The target is a ribosomal protein eL8/eL30/eS12/Gadd45 domain-containing protein from Veillonellaceae.

Target sequence: MDEPIYRMLGLCMKAGRLLSGNEQVSEGLKKGQGVLLIVTEDSSPRTKDEYIKAAERYHISSKIFGEKERLGQALGKGVRTAALITDKGFGRAIAEKIDHRKS

Starting antibody Fv, numbered sequentially along VH and along VL: VH: QVQLVQSGAEVKKPGSSVKVSCKASGGTFSSSAISWVRQAPGQGLEYLGWILPSDGSTKYNEKFKGRVTITADKSTSTAYMELSSLRSEDTAVYYCARFQYVPGSGEFGLAYWGQGTMVTVSS VL: DVVMTQSPLSLPVTLGQPASISCRSSQSLSDLYDYIFLYWFQQRPGQSPRRLIYKASTRASGVPDRFSGSGSGTDFTLKISRVEAEDVGVYYCMQEYGFLDTFGQGTKLEIK

Structure prediction before any mutation:
């Protein structure tokens, strides 16, 4: 069940430490604001590849997690394919939860 | 020091609307969510929803779907809650509250509360 | 929605004696790590709510150490080791795990 991870993403949003939407994520990466990029599992292969390469260019860790409709719901938004966490504490906690779920 | 100051008490007729303001000071207005909570006389607390002022994201209690609208004006550091189609059951004190997150310290949640705005709905 | 159930709803306590308030959630509020999405608030007569506890057991800044929170999963407890006159008010648990935050019904603490 992915619900705890979505709850943490929502909390991160309420704390003002998450960017979402193509433009906001791109600008955040360029400004060096990001620590972890989430890309949804149901994004197209091209979309995943583009985001992963952008994260690599700016030396940001990335994880594949979740579904775009559910991610949008957790953030108080419409459909979202990506989210950029801008806080080290949240970034570590979310990444560990994602990794623990998969192992 | 973070402060949230709300607009004054209102008396409204059934069927009308009310818009309560919440002006924030002593911090960065857009940095975290502002929540709205109400309390009917002698009753408990009921969560209405929240807004993140930086990008306008909102989340609402489905009980109030279609009747509650939460907005924010970054230029005046003010959040608003509007409740339409008022009924006598909407008589309550309406509070705004600010989500706080301090990296490293561990404190977070609804740390700062406005003084409350009494809204009375009567014929 | 996550339903929060408090007991007791009314709690008369003698000054200096301990008090204990229970809160039960309809779903587990714990995740795979020690992140517990549960808060306690105090509301004194005529005042706005005040955050007492977050993450089930961590006291907020400025909260006296006579207040303590415990619990995990679906069962949570707020304890006051020695009740003082200023503790009169209503105490609410709140969850941030469900789709939207919800409060318990409140527990009215009175001195007697």
């Amino acid at each position: 069940m992915d619900e705890p991870i979505y709850r943490m993403l929502g909390l991160c949003m309420k704390a003002g430490r998450l960017l979402s939407g193509n433009e906001q994520v791109s600008e955040g990466l360029k400004k060096g604001q990001g620590v972890l990029l989430i890309v949804t599992e149901d994004s197209s292969p091209r979309t995943k590849d583009e985001y992963i390469k952008a994260a690599e260019r700016y030396h940001i860790s990335s994880k594949i997690f979740g579904e775009k409709e559910r991610l949008g719901q957790a953030l108080g938004k419409g459909v979202r394919t990506a989210a950029l966490i801008t806080d080290k504490g949240f970034g570590r906690a979310i990444a560990e939860k994602i990794d623990h779920r998969k192992s | 020091q973070v402060q949230l100051v709300q607009s004054g008490a209102e008396v409204k007729k059934p069927g009308s609307s009310v818009k309560v303001s919440c002006k924030a000071s002593g911090g960065t207005f857009s940095s975290s969510a502002i929540s709205w909570v109400r309390q009917a006389p002698g009753q408990g607390l009921e969560y209405l929803g929240w807004i993140l002022p930086s990008d306008g994201s909102t989340k609402y209690n489905e009980k109030f779907k279609g009747r509650v609208t939460i907005t924010a004006d970054k230029s005046t550091s003010t959040a608003y809650m509007e409740l339409s189609s008022l009924r006598s059951e909407d008589t309550a004190v309406y509070y705004c509250a600010r989500f706080q997150y301090v990296p490293g310290s561990g404190e977070f949640g609804l740390a700062y509360w406005g003084q409350g705005t009494m809204v009375t709905v009567s014929s | 929605d996550v339903v929060m159930t408090q007991s007791p709803l009314s709690l008369p306590v003698t000054l200096g004696q301990p008090a204990s308030i229970s809160c039960r959630s309809s779903q587990s509020l714990s995740d795979l790590y020690d992140y517990i999405f549960l808060y306690w608030f105090q509301q004194r007569p005529g005042q706005s709510p005040r955050r007492l506890i977050y993450k089930a057991s961590t006291r907020a800044s400025g909260v006296p150490d006579r207040f303590s929170g415990s619990g995990s999963g679906t069962d949570f407890t707020l304890k006051i080791s020695r009740v003082e006159a200023e503790d009169v008010g209503v105490y609410y648990c709140m969850q941030e795990y469900g789709f939207l935050d919800t409060f318990g019904q409140g527990t009215k603490l009175e001195i007697k």

Every structure and binding outcome here is computed rather than measured.

The first round pairs VH G106→F with VH F108→M in CDR-H3. The glycine has no steady contact with the target, and the original phenylalanine only grazes target L11. Should these substitutions go forward?

Result: Yes, they are predicted to boost binding, and this design becomes the incumbent, the best so far. VH F106 rests on target G89 and F90, and VH M108 also meets F90. Covering this hydrophobic patch probably helps, though the round cannot separate the two substitutions.

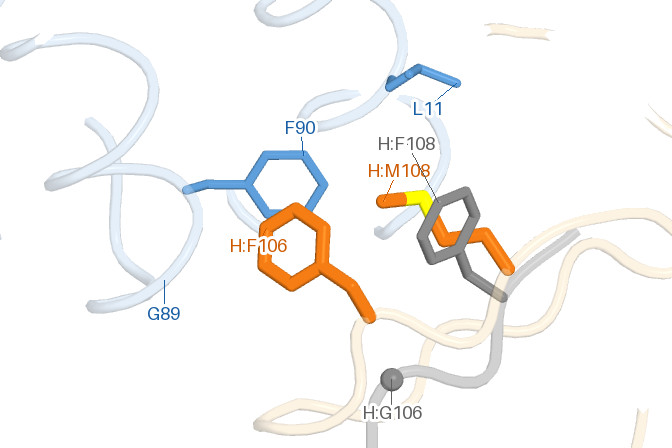
VH G106→F and F108→M near target L11, G89 and F90, with old side chains gray, new ones orange and target residues blue. Each close-up shows one of several predicted models, with close polar atoms joined by dashes; the description keeps to bonds found in a majority of the models.

In CDR-L3, VL Y97 lies against target R7 and makes a backbone hydrogen bond with it. Should we expect VL Y97→F to leave binding intact, or change it?

Result: Predicted binding is left intact, and the incumbent stays. The ring still meets R7, although the hydrogen bond disappears, so the tyrosine hydroxyl looks dispensable.

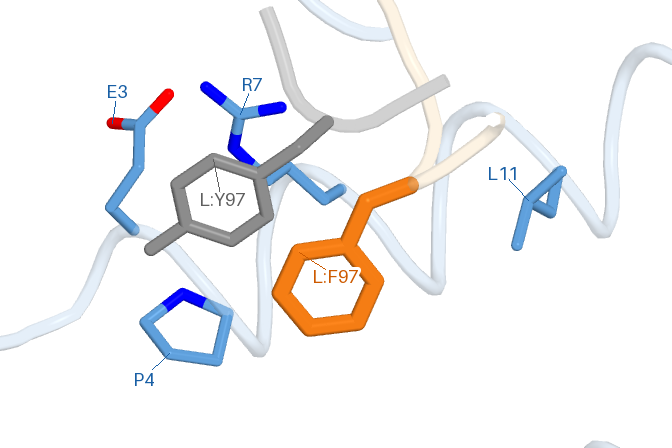
VL Y97→F beside target E3, P4, R7 and L11.

VH S31, in CDR-H1, just brushes target A15 and G16. Is binding lost with VH S31→Y?

Result: No, it is predicted to be preserved, and the incumbent is unchanged. The tyrosine forms a backbone-to-backbone hydrogen bond with G16, but its ring finds nothing to lie against, which may be why it adds little.

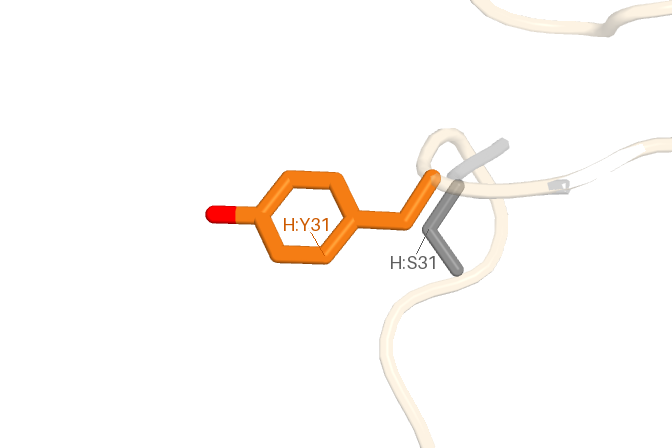
VH S31→Y, with no target residue close enough to draw.

VH Y101, in CDR-H3, touches target A15, R17, D87 and F90 and hydrogen-bonds to D87. VL E96, in CDR-L3, touches target L11 and forms a salt bridge with K14. Is the variant with VH Y101→W and VL E96→W a stronger or weaker binder than the incumbent?

Result: Far weaker in the prediction, so both are dropped. VH W101 keeps the tyrosine's contacts, while VL W96 keeps L11 but loses the salt bridge. Depriving target K14 of a charged partner is the likely cost, though the bulk of either tryptophan could contribute.

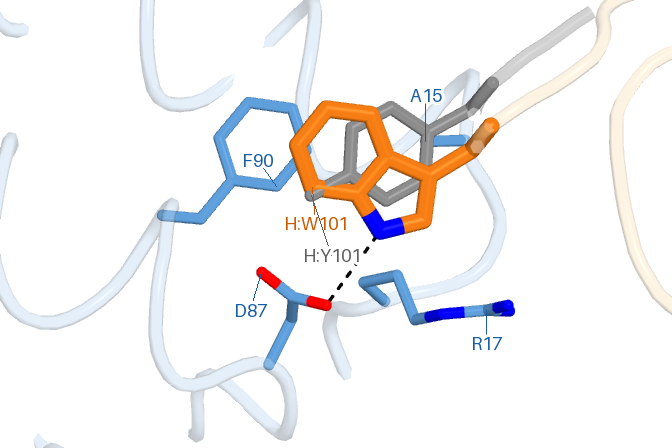
VH Y101→W among target A15, R17, D87 and F90.

In CDR-H2, VH L52 leans on target M13 and G16, where a helix gives way to a loop. Does the binder attach better after VH L52→Q?

Result: Yes, it is predicted to attach better, and this is the new incumbent. The glutamine still touches M13 and hydrogen-bonds to the backbone of target M13 and K14. Helix ends often expose carbonyl groups, which an amide can satisfy and leucine cannot. Nearby, VH W50 gains contact with target M13, VH S57 settles against target K77, and VH T58 forms a backbone hydrogen bond with target G76.

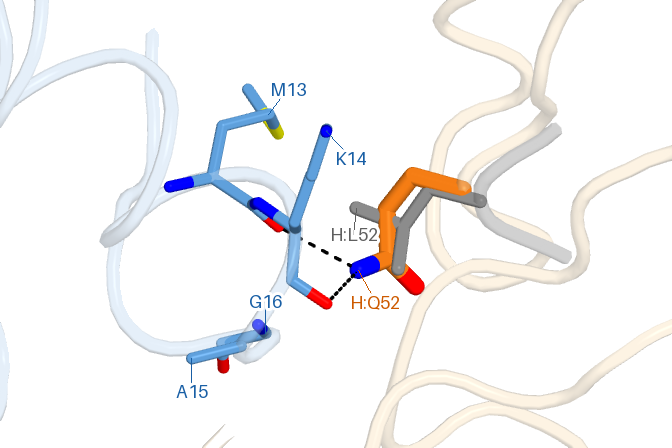
VH L52→Q beside target M13, K14, A15 and G16.

VL L32, in CDR-L1, has no lasting target contact in the incumbent. Should VL L32→D go forward?

Result: It is optional, since predicted binding seems unaffected, and it is left out. The aspartate finds no partner either. Elsewhere, VH K59 picks up target A74, with no evident benefit.

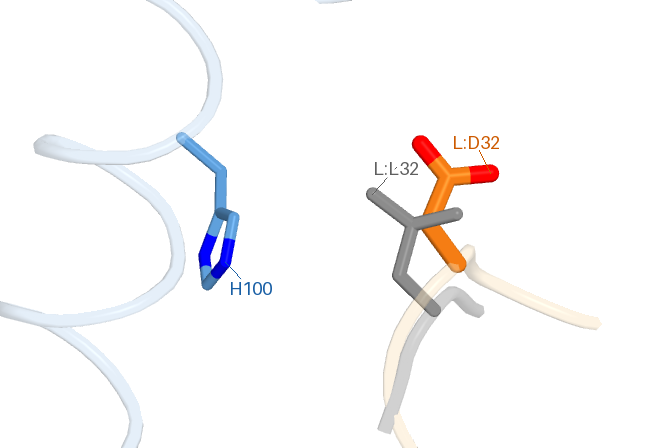
VL L32→D with target H100.

The next round combines VL L32→F, at that same unengaged leucine, with VH S57→A, at the CDR-H2 serine resting on target K77. Should we expect binding to hold steady or change?

Result: It is predicted to change for the better, and both substitutions join the incumbent. VL F32 nestles among target P4, M8, A93 and K97, while VH A57 touches target M13, G76 and K77. VH D55 also gains packing against M13 and K77, and VL F37 trades target R7 for M8. Both new side chains plausibly improve the nonpolar fit, so neither can claim the gain alone.

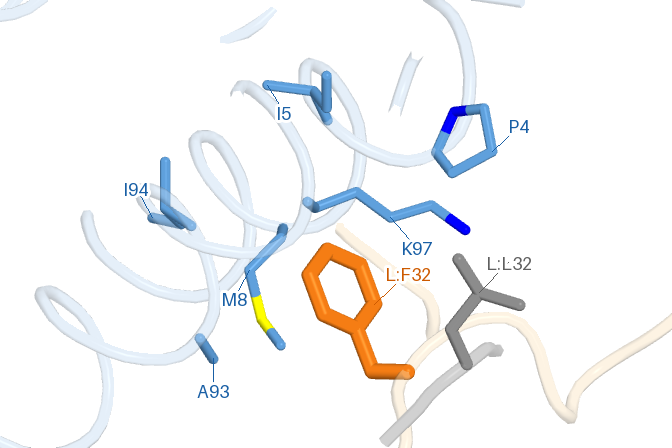
VL L32→F among target P4, I5, M8, A93, I94 and K97, with the old binder laid onto the new pose.

In CDR-H1, VH S32 skims target K14 and A15, while VH A33 sits against K14 and shares a backbone hydrogen bond with it. Is binding lost with VH S32→D and A33→E?

Result: Yes, predicted binding declines sharply, and the pair is discarded. VH D32 has no steady contact, and VH E33 touches K14 without the hydrogen bond or a salt bridge. VH W50, Q52 and D55 all lose their packing on target M13. With two acidic partners already serving K14, more charge and bulk may only disturb the site.

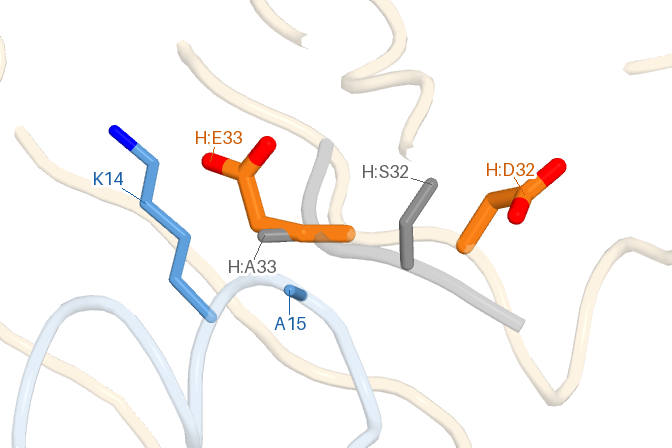
VH S32→D and A33→E beside target K14 and A15.

VH Q52 bonds to the backbone of target M13 and K14, and VH Y101 spans target A15, R17, D87 and F90. Do VH Q52→R and Y101→G make a stronger or weaker binder?

Result: A much weaker one is predicted, so the incumbent stands. The arginine bonds to the backbone of target M13 and L18, but the glycine scarcely reaches R17, and VH W50 and D55 lose packing. Removing the tyrosine ring is probably costly, although the arginine may share the blame.

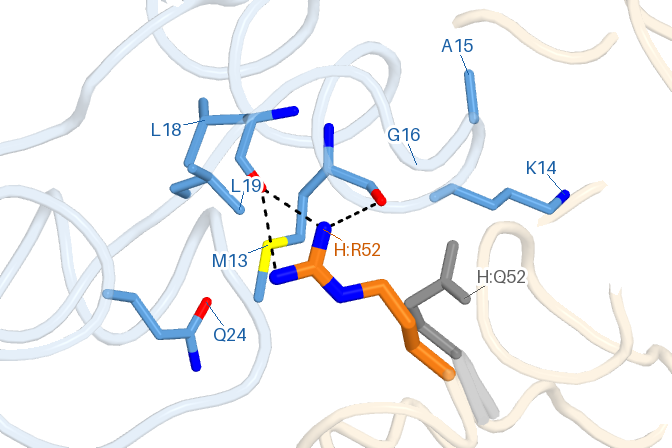
VH Q52→R near target M13 to G16, L18, L19 and Q24.

VH A33 and Q52 both hydrogen-bond to the backbone of target K14, and Q52 to that of M13 too. Does the binder attach better after VH A33→E and Q52→F?

Result: No, it is predicted to attach far less well, and neither is kept. This time VH E33 retains its hydrogen bond and adds a salt bridge to K14. VH F52 touches target M13 and G16 but cannot make glutamine's hydrogen bonds, and VH D55 loses contacts with target M13 and K77. A new salt bridge apparently cannot offset the disruption around it.

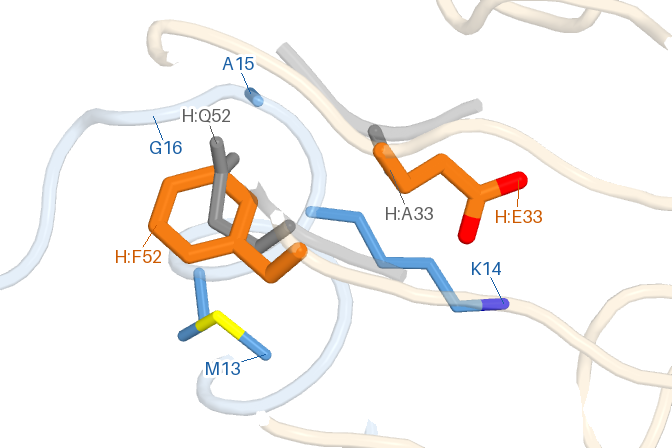
VH A33→E and Q52→F beside target M13, K14, A15 and G16.

VL F37, in CDR-L1, covers target M8 and L11, while VH A33 holds target K14. Should VH A33→D and VL F37→W go forward?

Result: No, they seem to undermine predicted binding badly. VH D33 keeps the alanine's contacts and VL W37 adds target R7, yet VH W50, D55 and A57 all come away from target M13. Every variant with an acid at VH 33 has lost packing on M13, suggesting a poor fit there, though each carries a second substitution.

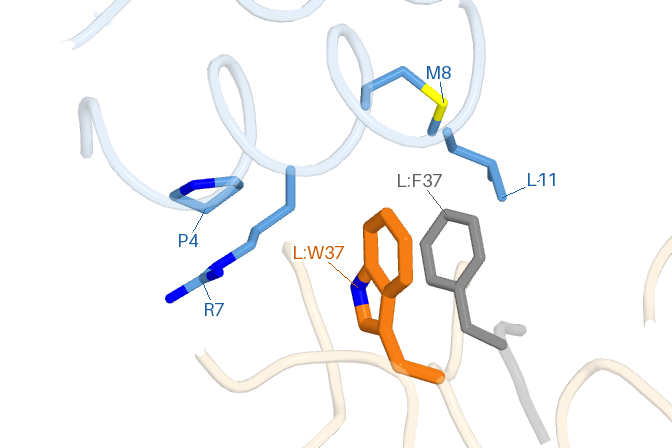
VL F37→W near target P4, R7, M8 and L11.

VL F99, in CDR-L3, lies across target E3, Y6, R7, R70 and A74. Should we expect VL F99→Y to leave binding intact, or change it?

Result: Modelled binding stays intact, and the incumbent remains. The tyrosine keeps those contacts and adds hydrogen bonds to E3 and R70. These may merely replace bonds to water, for little net gain.

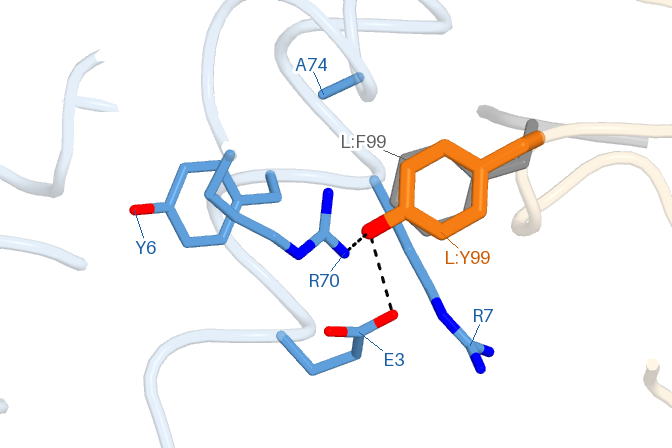
VL F99→Y among target E3, Y6, R7, R70 and A74.

VH A57 fits against target M13, G76 and K77. VL Y97 touches target P4 and R7, with a backbone hydrogen bond to R7. Is binding lost with VH A57→I and VL Y97→N?

Result: Yes, computed binding falls steeply, and both are dropped. The isoleucine keeps the alanine's contacts, but VH Q52 and D55 lose packing on M13, hinting at crowding. The asparagine still touches R7 but loses P4 and the hydrogen bond. Phenylalanine lost that bond harmlessly, so the missing ring or the bulkier isoleucine is a likelier cause.

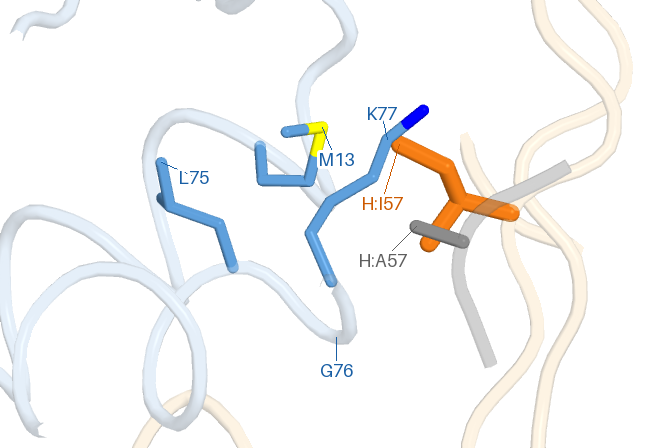
VH A57→I beside target M13, L75, G76 and K77.

VH S105, in CDR-H3, makes no consistent contact with the target. Is the VH S105→T variant stronger or weaker than the incumbent?

Result: Neither, as it is predicted to be about on par, and it is not adopted. The threonine is equally unengaged, so its extra methyl presumably has nothing to cover.

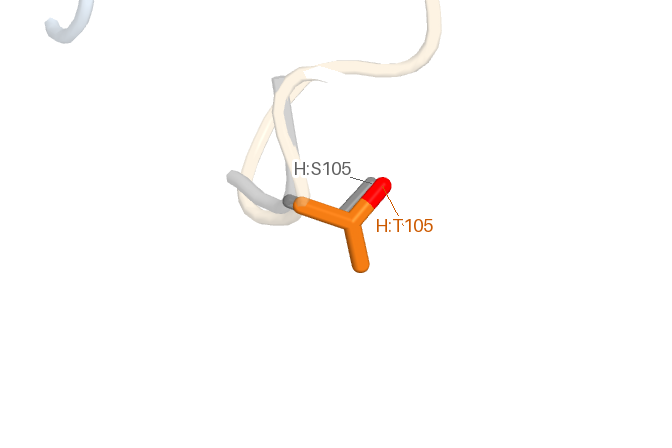
VH S105→T, with no target residue near enough to show.

VH F106 rests on target G89 and F90. Does the binder attach better after VH F106→G, which restores the starting residue?

Result: No, it is predicted to attach about as before, and the incumbent keeps its phenylalanine. The glycine gives up those contacts at no clear cost. This points to VH M108 as the likelier source of the first round's gain, although the surrounding design has since changed.

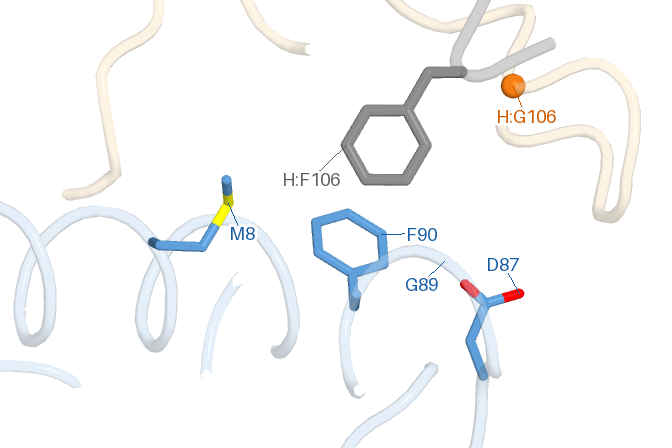
VH F106→G near target M8, D87, G89 and F90.

VL G98, in CDR-L3, lightly touches target R7, G10, L11 and K14. Should VL G98→A go forward?

Result: It is optional, with predicted binding unaffected, and the glycine stays. The alanine only brushes R7, so a methyl seems tolerated without being useful.

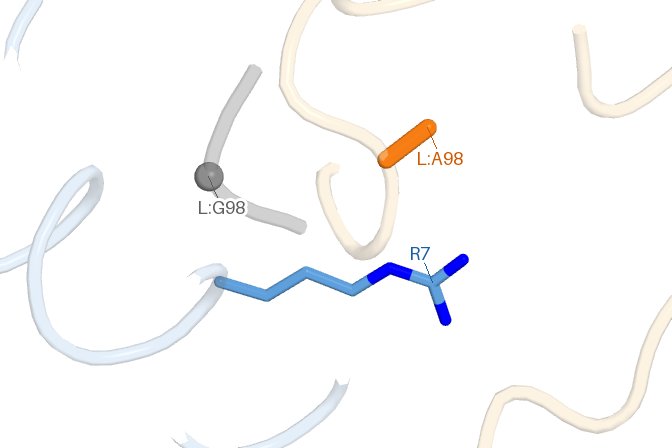
VL G98→A beside target R7, with the old binder laid onto the new pose.

The best design overall is the incumbent from round seven, carrying VH L52→Q, S57→A, G106→F and F108→M, plus VL L32→F. It is predicted to bind far better than the starting antibody, and its modelled interface is a confident one.

Final sequence: VH: QVQLVQSGAEVKKPGSSVKVSCKASGGTFSSSAISWVRQAPGQGLEYLGWIQPSDGATKYNEKFKGRVTITADKSTSTAYMELSSLRSEDTAVYYCARFQYVPGSFEMGLAYWGQGTMVTVSS VL: DVVMTQSPLSLPVTLGQPASISCRSSQSLSDFYDYIFLYWFQQRPGQSPRRLIYKASTRASGVPDRFSGSGSGTDFTLKISRVEAEDVGVYYCMQEYGFLDTFGQGTKLEIK

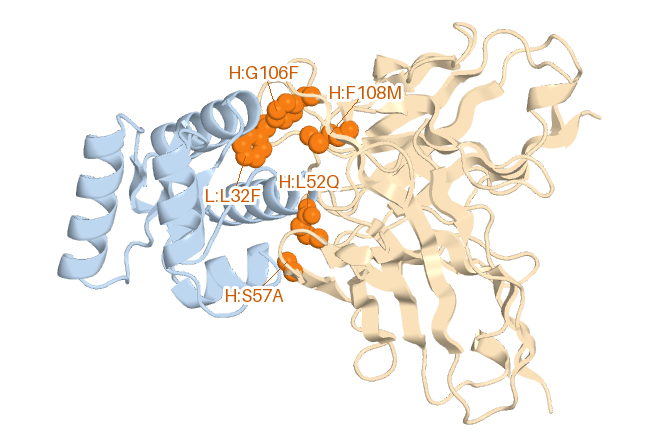
The final complex, with the target pale blue, the binder pale orange and the side chains that differ from the start as orange spheres.

The predictions favor a binder built around target K14 and the helix end it occupies. Acids at VL 96 and 101 pair with the lysine, VH W50 and a small VH A33 lie against it, and glutamine at VH 52 bonds to the target backbone. Around that core, they favor nonpolar coverage: alanine at VH 57 by target M13, tyrosine at VH 101 and methionine at VH 108 over target F90, and aromatic rings at VL 32, 37, 97 and 99 along the target's first helix. VH 31, 105 and 106 and VL 98 appear more forgiving.

The large predicted losses all come from paired substitutions, so the warnings are tentative. They argue against acids at VH 32 or 33, bulk at VH 57, replacing the VH 52 glutamine, giving up the VL 96 salt bridge, and stripping the rings from VH 101 or VL 97.